# Fitting a minibinder to the helical face of an HPt domain

This site on an HPt domain-containing protein from Idiomarina poses a problem of mixed chemistry. Its helices present nonpolar side chains among histidines, glutamines and charged groups, and a polar loop lies alongside. A binder has to cover the greasy surface without burying polar atoms that then lack a partner.

The target sequence is: MNDSNPALIDFEQGLRHCDQQMHTYHAVLQAFCEQYADSVLFDHSAPDQAIIHELHSLKGLSATIGAQPLSTAAATLFHNWTTLDKSKRTNHLVDLQVHINAVIKQVNHYLTQNC

The starting design, a 77-residue minibinder, is: MRIRTEEERRGGREYERITLSGDADDPDDIDDTVLLAEMLAKQFGIDPEDPDAYKEEDAVDEDDGDRFLVELYREIR

Co-folded model of the target and the binder:
Amino acid sequence: MNDSNPALIDFEQGLRHCDQQMHTYHAVLQAFCEQYADSVLFDHSAPDQAIIHELHSLKGLSATIGAQPLSTAAATLFHNWTTLDKSKRTNHLVDLQVHINAVIKQVNHYLTQNC
Amino acid sequence: MRIRTEEERRGGREYERITLSGDADDPDDIDDTVLLAEMLAKQFGIDPEDPDAYKEEDAVDEDDGDRFLVELYREIR
């Protein structure tokens, strides 16, 4: 239970995106957590274009911090959004939020260990 | 998107310049670059309305094409 999932974030990759500057990377990580923490990120009744824009933003920001699995999940949903029926859209958004929360948990753990 | 940091000395003070770079031909990449720049500005206490501390610009690279840049400046303590 203590380590039931492999790392969701490649912190070495995220550091590389931030020019190997630890203080910059930590600020980016904190900003990611503030942006996505404790919110239902997606209003399921929102227009398709708004949801697609949010998925694209998540894809890019997740890749930047080194969370490639989350970035891939966002990209897949971004690409397939208009072809999914309504119930599948809802299920995928719920799953994505669970994934986001897991990434945030690992980010917070990392920041605690490296402060 | 890429984030790069450099040190700069101006008027006897030391500054850190943080540059975010995205694809200028991709409106979504531009939006993502601006979003992260504003998130970082908040973390560093930079006012995005201060033109001396927050600058947007275009650049052209022969190999990578048109780039969209946001530069953040903060004084190093």
């Amino acid at each position: 239970m203590n380590d039931s999932n492999p790392a969701l974030i490649d912190f070495e990759q995220g550091l590389r995106h931030c020019d190997q500057q630890m203080h910059t990377y930590h600020a980016v990580l904190q900003a990611f957590c503030e942006q996505y923490a404790d919110s239902v990120l997606f209003d399921h009744s929102a227009p398709d274009q708004a949801i697609i824009h949010e998925l694209h933003s998540l894809k890019g920001l997740s890749a930047t911090i080194g969370a490639q699995p989350l970035s891939t999940a966002a990209a897949t949903l971004f690409h397939n959004w208009t072809t999914l029926d309504k119930s599948k859209r809802t299920n995928h958004l719920v799953d994505l939020q669970v994934h986001i929360n897991a990434v945030i948990k690992q980010v917070n753990h990392y920041l605690t260990q490296n402060c | 998107m890429r984030i790069r940091t450099e040190e700069e000395r101006r008027g006897g003070r030391e500054y850190e310049r943080i540059t975010l770079s995205g694809d200028a031909d991709d409106p979504d990449d531009i939006d993502d670059t601006v979003l992260l720049a504003e998130m970082l500005a908040k973390q560093f206490g930079i006012d995005p309305e201060d033109p001396d501390a927050y600058k947007e610009e275009d650049a052209v690279d022969e190999d990578d094409g048109d780039r969209f840049l946001v530069e953040l400046y903060r004084e190093i303590r």

All structures here are computed, and every stated effect on binding comes from a calculated interface score rather than an experiment.

At the start, the binder's first strand makes backbone hydrogen bonds with target H17 and D19, while its first helix lies across target A27, V28, A31, H56 and L61. Each trial alters the best design so far and is compared with it. Replacements always refer to binder residues.

## The helix against the target's nonpolar patch

Trial 1 makes the replacement L40Y, at a helix leucine that rests on target A27 and V28. Predicted binding is about the same, so leucine stays. The tyrosine reaches only A27, and binder hydrogen bonds to target H23 and H56 disappear while binder R4 gains a salt bridge to target D19. These changes may offset one another.

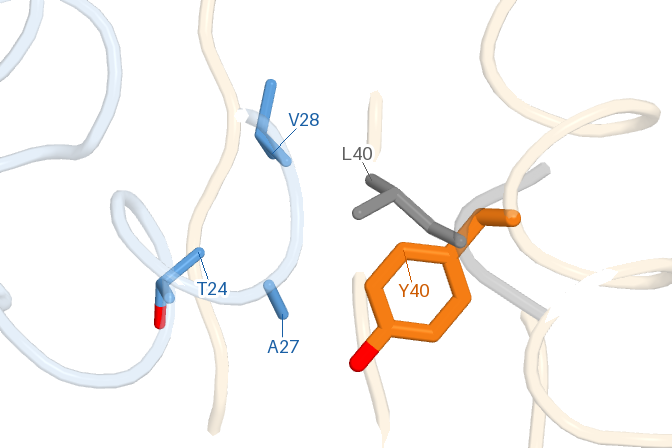
L40Y beside target T24, A27 and V28, with the old side chain gray, the new one orange and target residues blue. The close-ups each come from a single predicted structure, whose polar contacts are dashed; only those that persist from model to model count as bonds in the text.

Trial 2 combines D31N+L36K in the helix, where D31 grazes target H53 and L36 lies against target L61. The design is predicted to bind more weakly and is set aside. N31 has no lasting contact, K36 still meets L61, and binder L35 loses its hold on L61. Placing a charge beside a nonpolar side chain is a plausible cost, but neither replacement is tested alone.

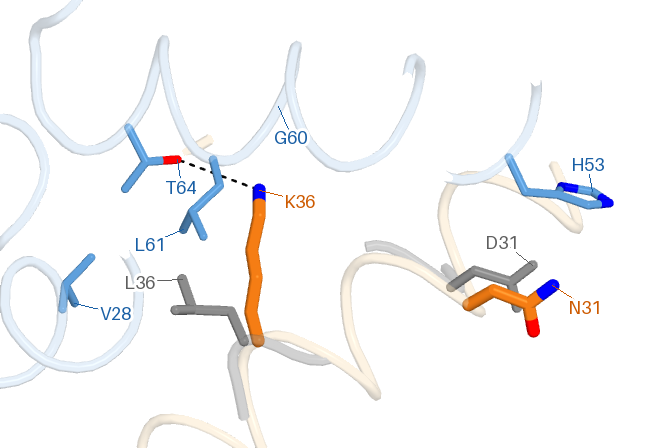
D31N+L36K with target V28, H53, G60, L61 and T64.

In trial 3, M39I replaces a helix methionine that spans target A31 and L61. The score hardly moves, and methionine is retained. The binder shifts, and isoleucine meets target Q35 instead of the old partners. New packing of binder I3 on target T24 and V28 may compensate.

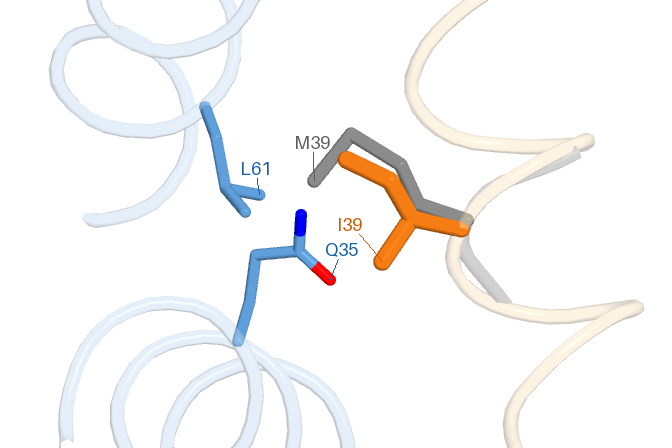
M39I near target Q35 and L61, with the old binder laid onto the new pose.

Trial 4, L40W, returns to the leucine over target A27 and V28. The result is a poorer predicted binder and is dropped. Tryptophan touches only V28, the pose moves, and binder D28 comes away from target H56. Since tyrosine is tolerated here, the likely difficulty is the greater bulk of the indole.

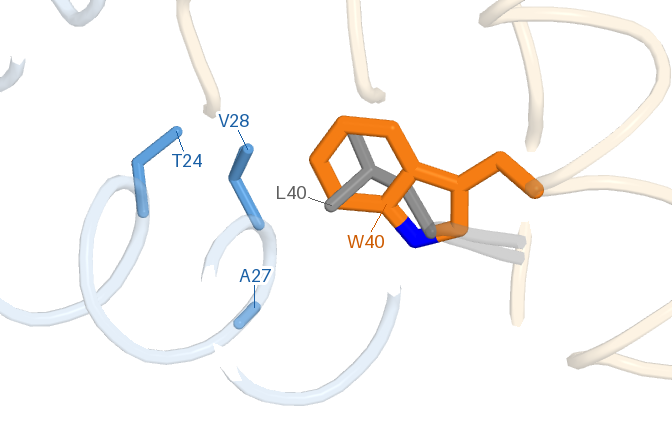
L40W with target T24, A27 and V28.

## The strand and the helix's outer contacts

Trial 5 introduces R2L in the first strand, where arginine only brushes target H17. This design is predicted to bind more tightly and becomes the best design so far. Leucine makes just as little contact, so its own packing does not explain the gain. Nearby, binder I3 now meets target T24, and binder T5 forms hydrogen bonds with target Q21 and T24, although the helix gives up contacts from D32 and L40. The replacement may help the strand settle against the target.

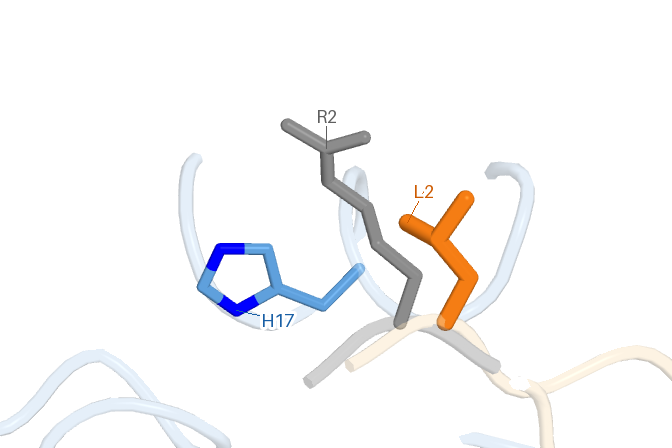
R2L next to target H17.

Trial 6 is L35V, at a helix leucine touching target S57 and L61. Predicted binding is essentially level, and leucine remains. Valine keeps the contact with L61 but not S57, which suggests that the full reach of leucine is dispensable.

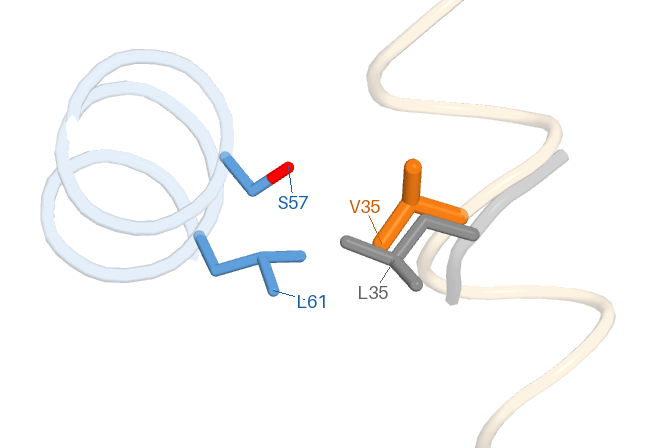
L35V with target S57 and L61.

Trial 7 tests D28T. This helix aspartate lies against target H56, hydrogen-bonds to it and forms a salt bridge with target K59. The variant is inferior by the score, so aspartate stays. Threonine still touches H56 but makes neither polar interaction, and some strand contacts rearrange. A carboxylate probably suits this spot because it can both accept a hydrogen bond and pair with lysine's positive charge.

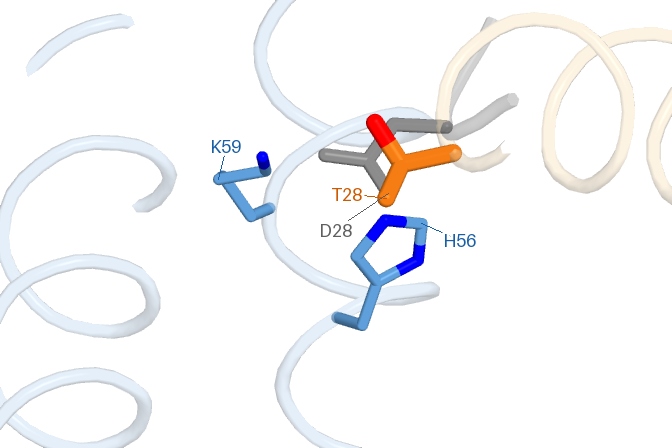
D28T with target H56 and K59.

Trial 8 brings Q43F to the far end of the helix. The glutamine hydrogen-bonds to target Q30 and the backbone of target A31, and also rests on A31. The new design is a better predicted binder and is carried forward with R2L. Phenylalanine lies across target Q30, A31 and E34, while binder M39 gains target F32 and binder L36 trades target V28 for T64.

The ring probably covers the alanine and the methylene groups of its polar neighbours. Exposed hydrogen bonds compete with water, so giving them up for broader packing can pay.

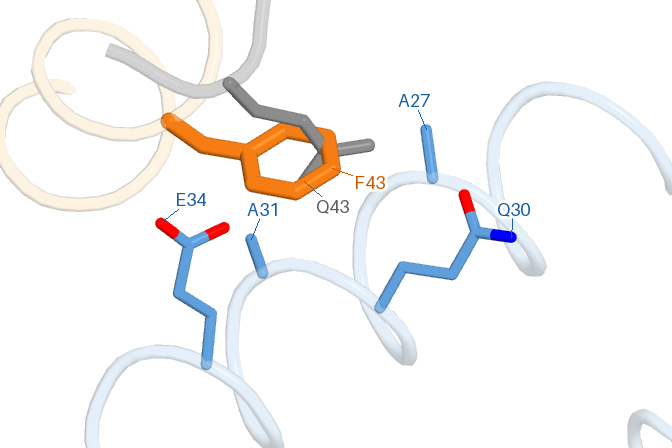
Q43F with target A27, Q30, A31 and E34.

Trial 9, L69V, alters a residue in the fourth strand that has no stable contact with the target. The score is about unchanged, and the replacement is not kept. Valine also stays clear of the target, so little effect is unsurprising, although binder L36 regains target V28.

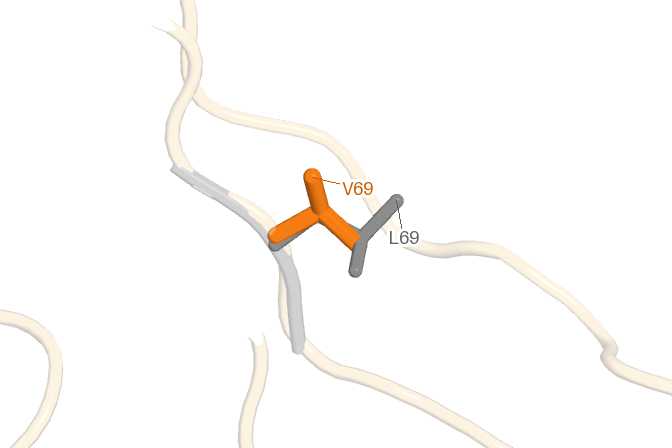
L69V, with no target residue close enough to be drawn.

## The middle of the helix

Trial 10 makes L35T, at a leucine that now touches target H56, S57 and L61. The two designs are comparable by the score, and leucine is kept. Threonine holds S57 and L61, and binder D32 gains a salt bridge to target K59. With polar target residues close by, this position seems able to accommodate a hydroxyl group.

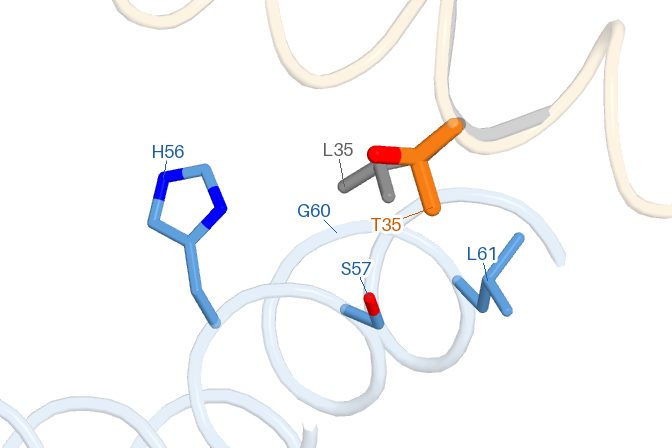
L35T with target H56, S57, G60 and L61.

In trial 11, M39V replaces the methionine, which by now contacts target A31, F32, Q35 and L61. The variant is predicted to bind more weakly and is discarded. Valine keeps the other partners but misses F32, and binder L35 loses target L61. Valine may be too short to fill this space. Isoleucine, a carbon larger, is tolerated in trial 3, though in an earlier design and with a shifted pose.

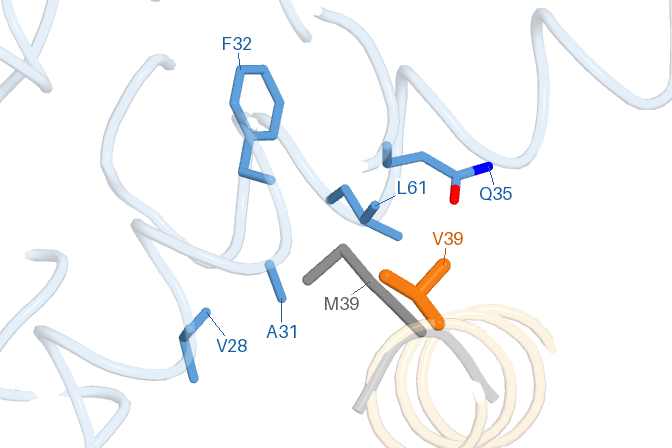
M39V with target V28, A31, F32, Q35 and L61.

Trial 12 is L40V, at the leucine whose partner is now target V28. Predicted binding holds steady, and the best design so far is unchanged. Valine makes no persistent contact, while binder I3 picks up V28. Taken with tyrosine and tryptophan, this suggests that position 40 adds little packing that cannot be replaced, but has limited room.

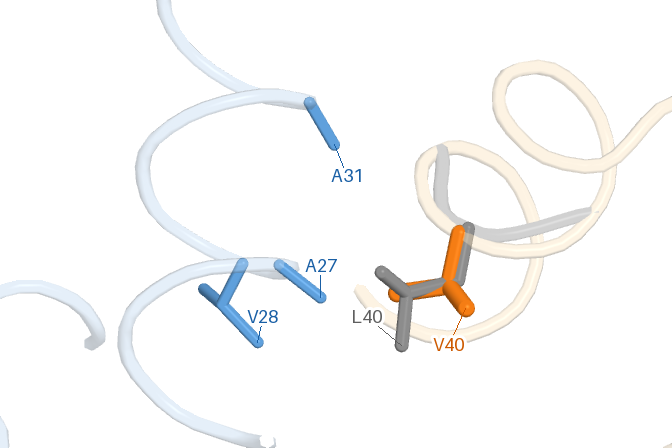
L40V with target A27, V28 and A31.

## The strand beside the target loop, and the neighbouring helix face

Trial 13 tries I3Q. This strand isoleucine makes a backbone-to-backbone hydrogen bond with target H17 and rests its side chain on target C18 and T24. The design is a poorer predicted binder, so isoleucine is retained. Glutamine preserves the backbone bond and touches H17 and C18, but loses T24. A polar amide is probably a poor substitute for hydrocarbon in this nook.

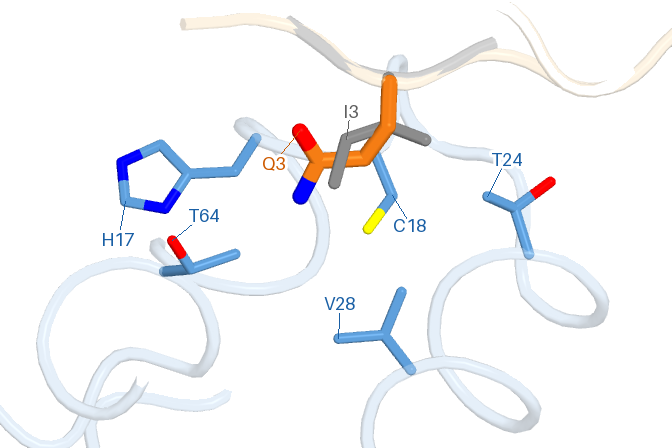
I3Q with target H17, C18, T24, V28 and T64.

Trial 14 pairs T5S+L36V. In the strand, T5 bonds to target Q21 through its backbone, touches target H23 and hydrogen-bonds to target T24. In the helix, L36 contacts target L61 and T64. The pair is superior by the score, and both replacements join the best design so far. S5 keeps only the backbone bond, V36 keeps both partners, and binder M39 loses target Q35. The contacts do not explain the gain. Smaller side chains may ease the fit, but neither replacement can be credited separately.

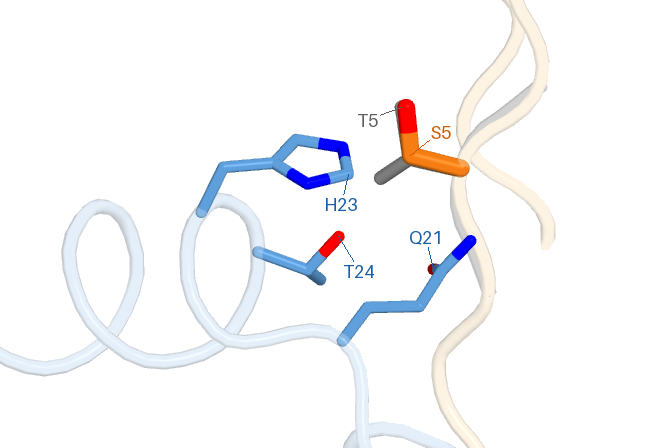
T5S with target Q21, H23 and T24.

Trial 15, S5G, removes the side chain from the serine whose backbone bonds to target Q21. There is no clear change in predicted binding, and serine stays. Glycine makes the same bond, consistent with this position working mainly through its backbone.

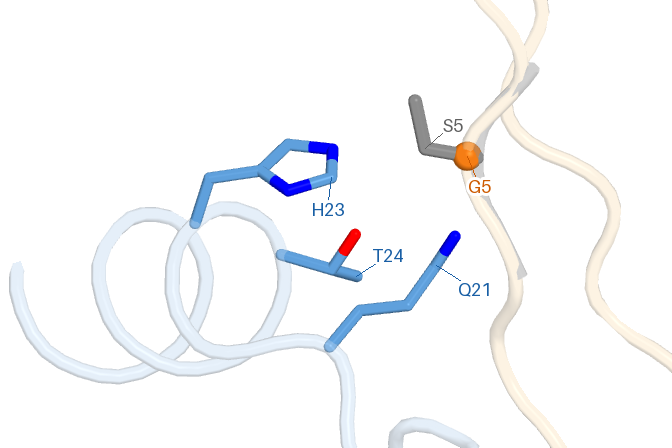
S5G with target Q21, H23 and T24.

Trial 16 makes D32E, lengthening a helix aspartate that only skims target K59 and G60. The design scores about the same and is not adopted. Glutamate lies against G60 and hydrogen-bonds to target T64. The cost of desolvating and ordering a longer charged side chain may cancel what those contacts offer.

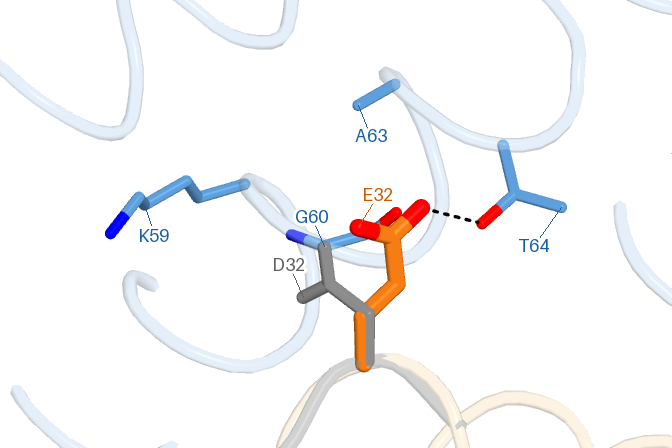
D32E with target K59, G60, A63 and T64.

Trial 17 tests L35M, again at the leucine on target H56, S57 and L61. Predicted binding is similar, so leucine remains. Methionine keeps H56 and S57 but lets go of L61. As with valine and threonine, the exact set of partners seems to matter little here.

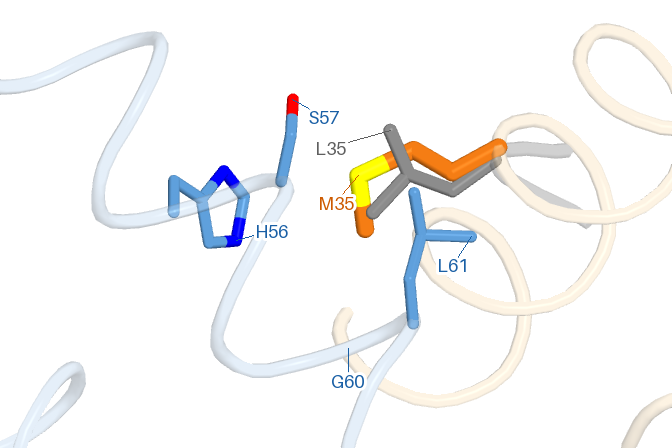
L35M with target H56, S57, G60 and L61.

Trial 18 is I3L, at the isoleucine that bonds to the backbone of target H17 and touches target C18 and T24. The variant is on a par by the score, and isoleucine is kept. Leucine reproduces all these contacts, and binder L2 gains target H17. Set beside glutamine, this suggests that nonpolar character matters more than where the side chain branches.

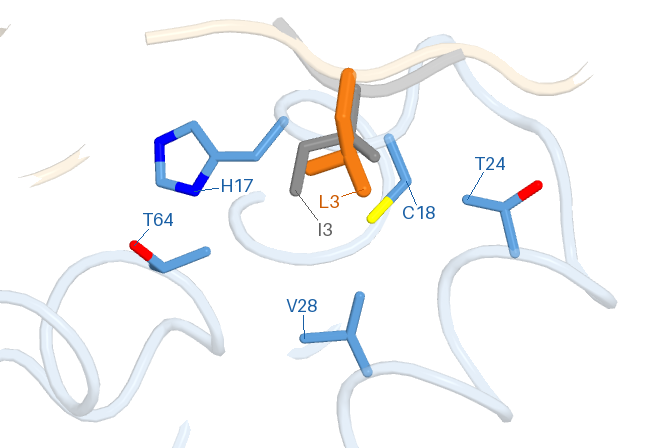
I3L with target H17, C18, T24, V28 and T64.

## The whole interface

The overall best is the design from trial 14, carrying R2L+T5S+L36V+Q43F. It is predicted to bind far more tightly than the starting design, and its interface is modelled with confidence.

Its sequence is: MLIRSEEERRGGREYERITLSGDADDPDDIDDTVLVAEMLAKFFGIDPEDPDAYKEEDAVDEDDGDRFLVELYREIR

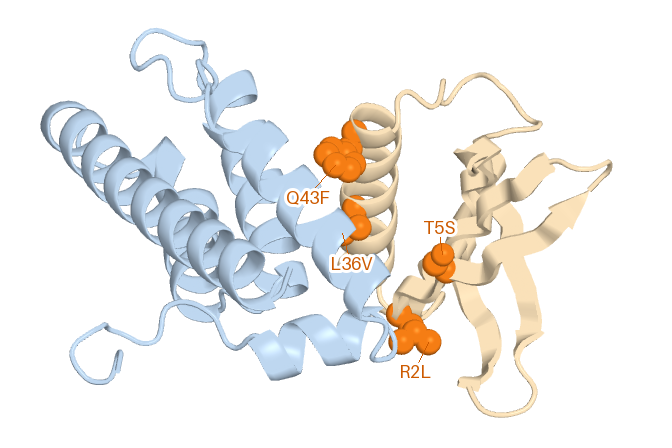
The final complex, with the target pale blue, the binder pale orange and side chains that differ from the start as orange spheres.

Along the binder's strand, the predictions favor backbone hydrogen bonds from position 3 to target H17 and from position 5 to target Q21, with binder R4 forming a salt bridge to target D19. Position 3 does best with isoleucine or leucine against target C18 and T24. Leucine is preferred to arginine at position 2, and position 5 needs little or no side chain.

Along the binder's helix, they favor an aromatic ring at position 43 over target Q30, A31 and E34, and a long nonpolar side chain at 39 reaching target A31, F32 and L61. Valine suits position 36 against target L61 and T64, though the evidence comes from a paired replacement. Position 35 accepts all the uncharged alternatives tried, and 40 accepts leucine, valine or tyrosine. Aspartates are favored near target H56: binder D28 outperforms threonine, although in the final model it is binder D31 that hydrogen-bonds to the histidine.

The predictions argue against glutamine at binder position 3, threonine at 28, valine at 39, tryptophan at 40, and the combination of asparagine at 31 with lysine at 36.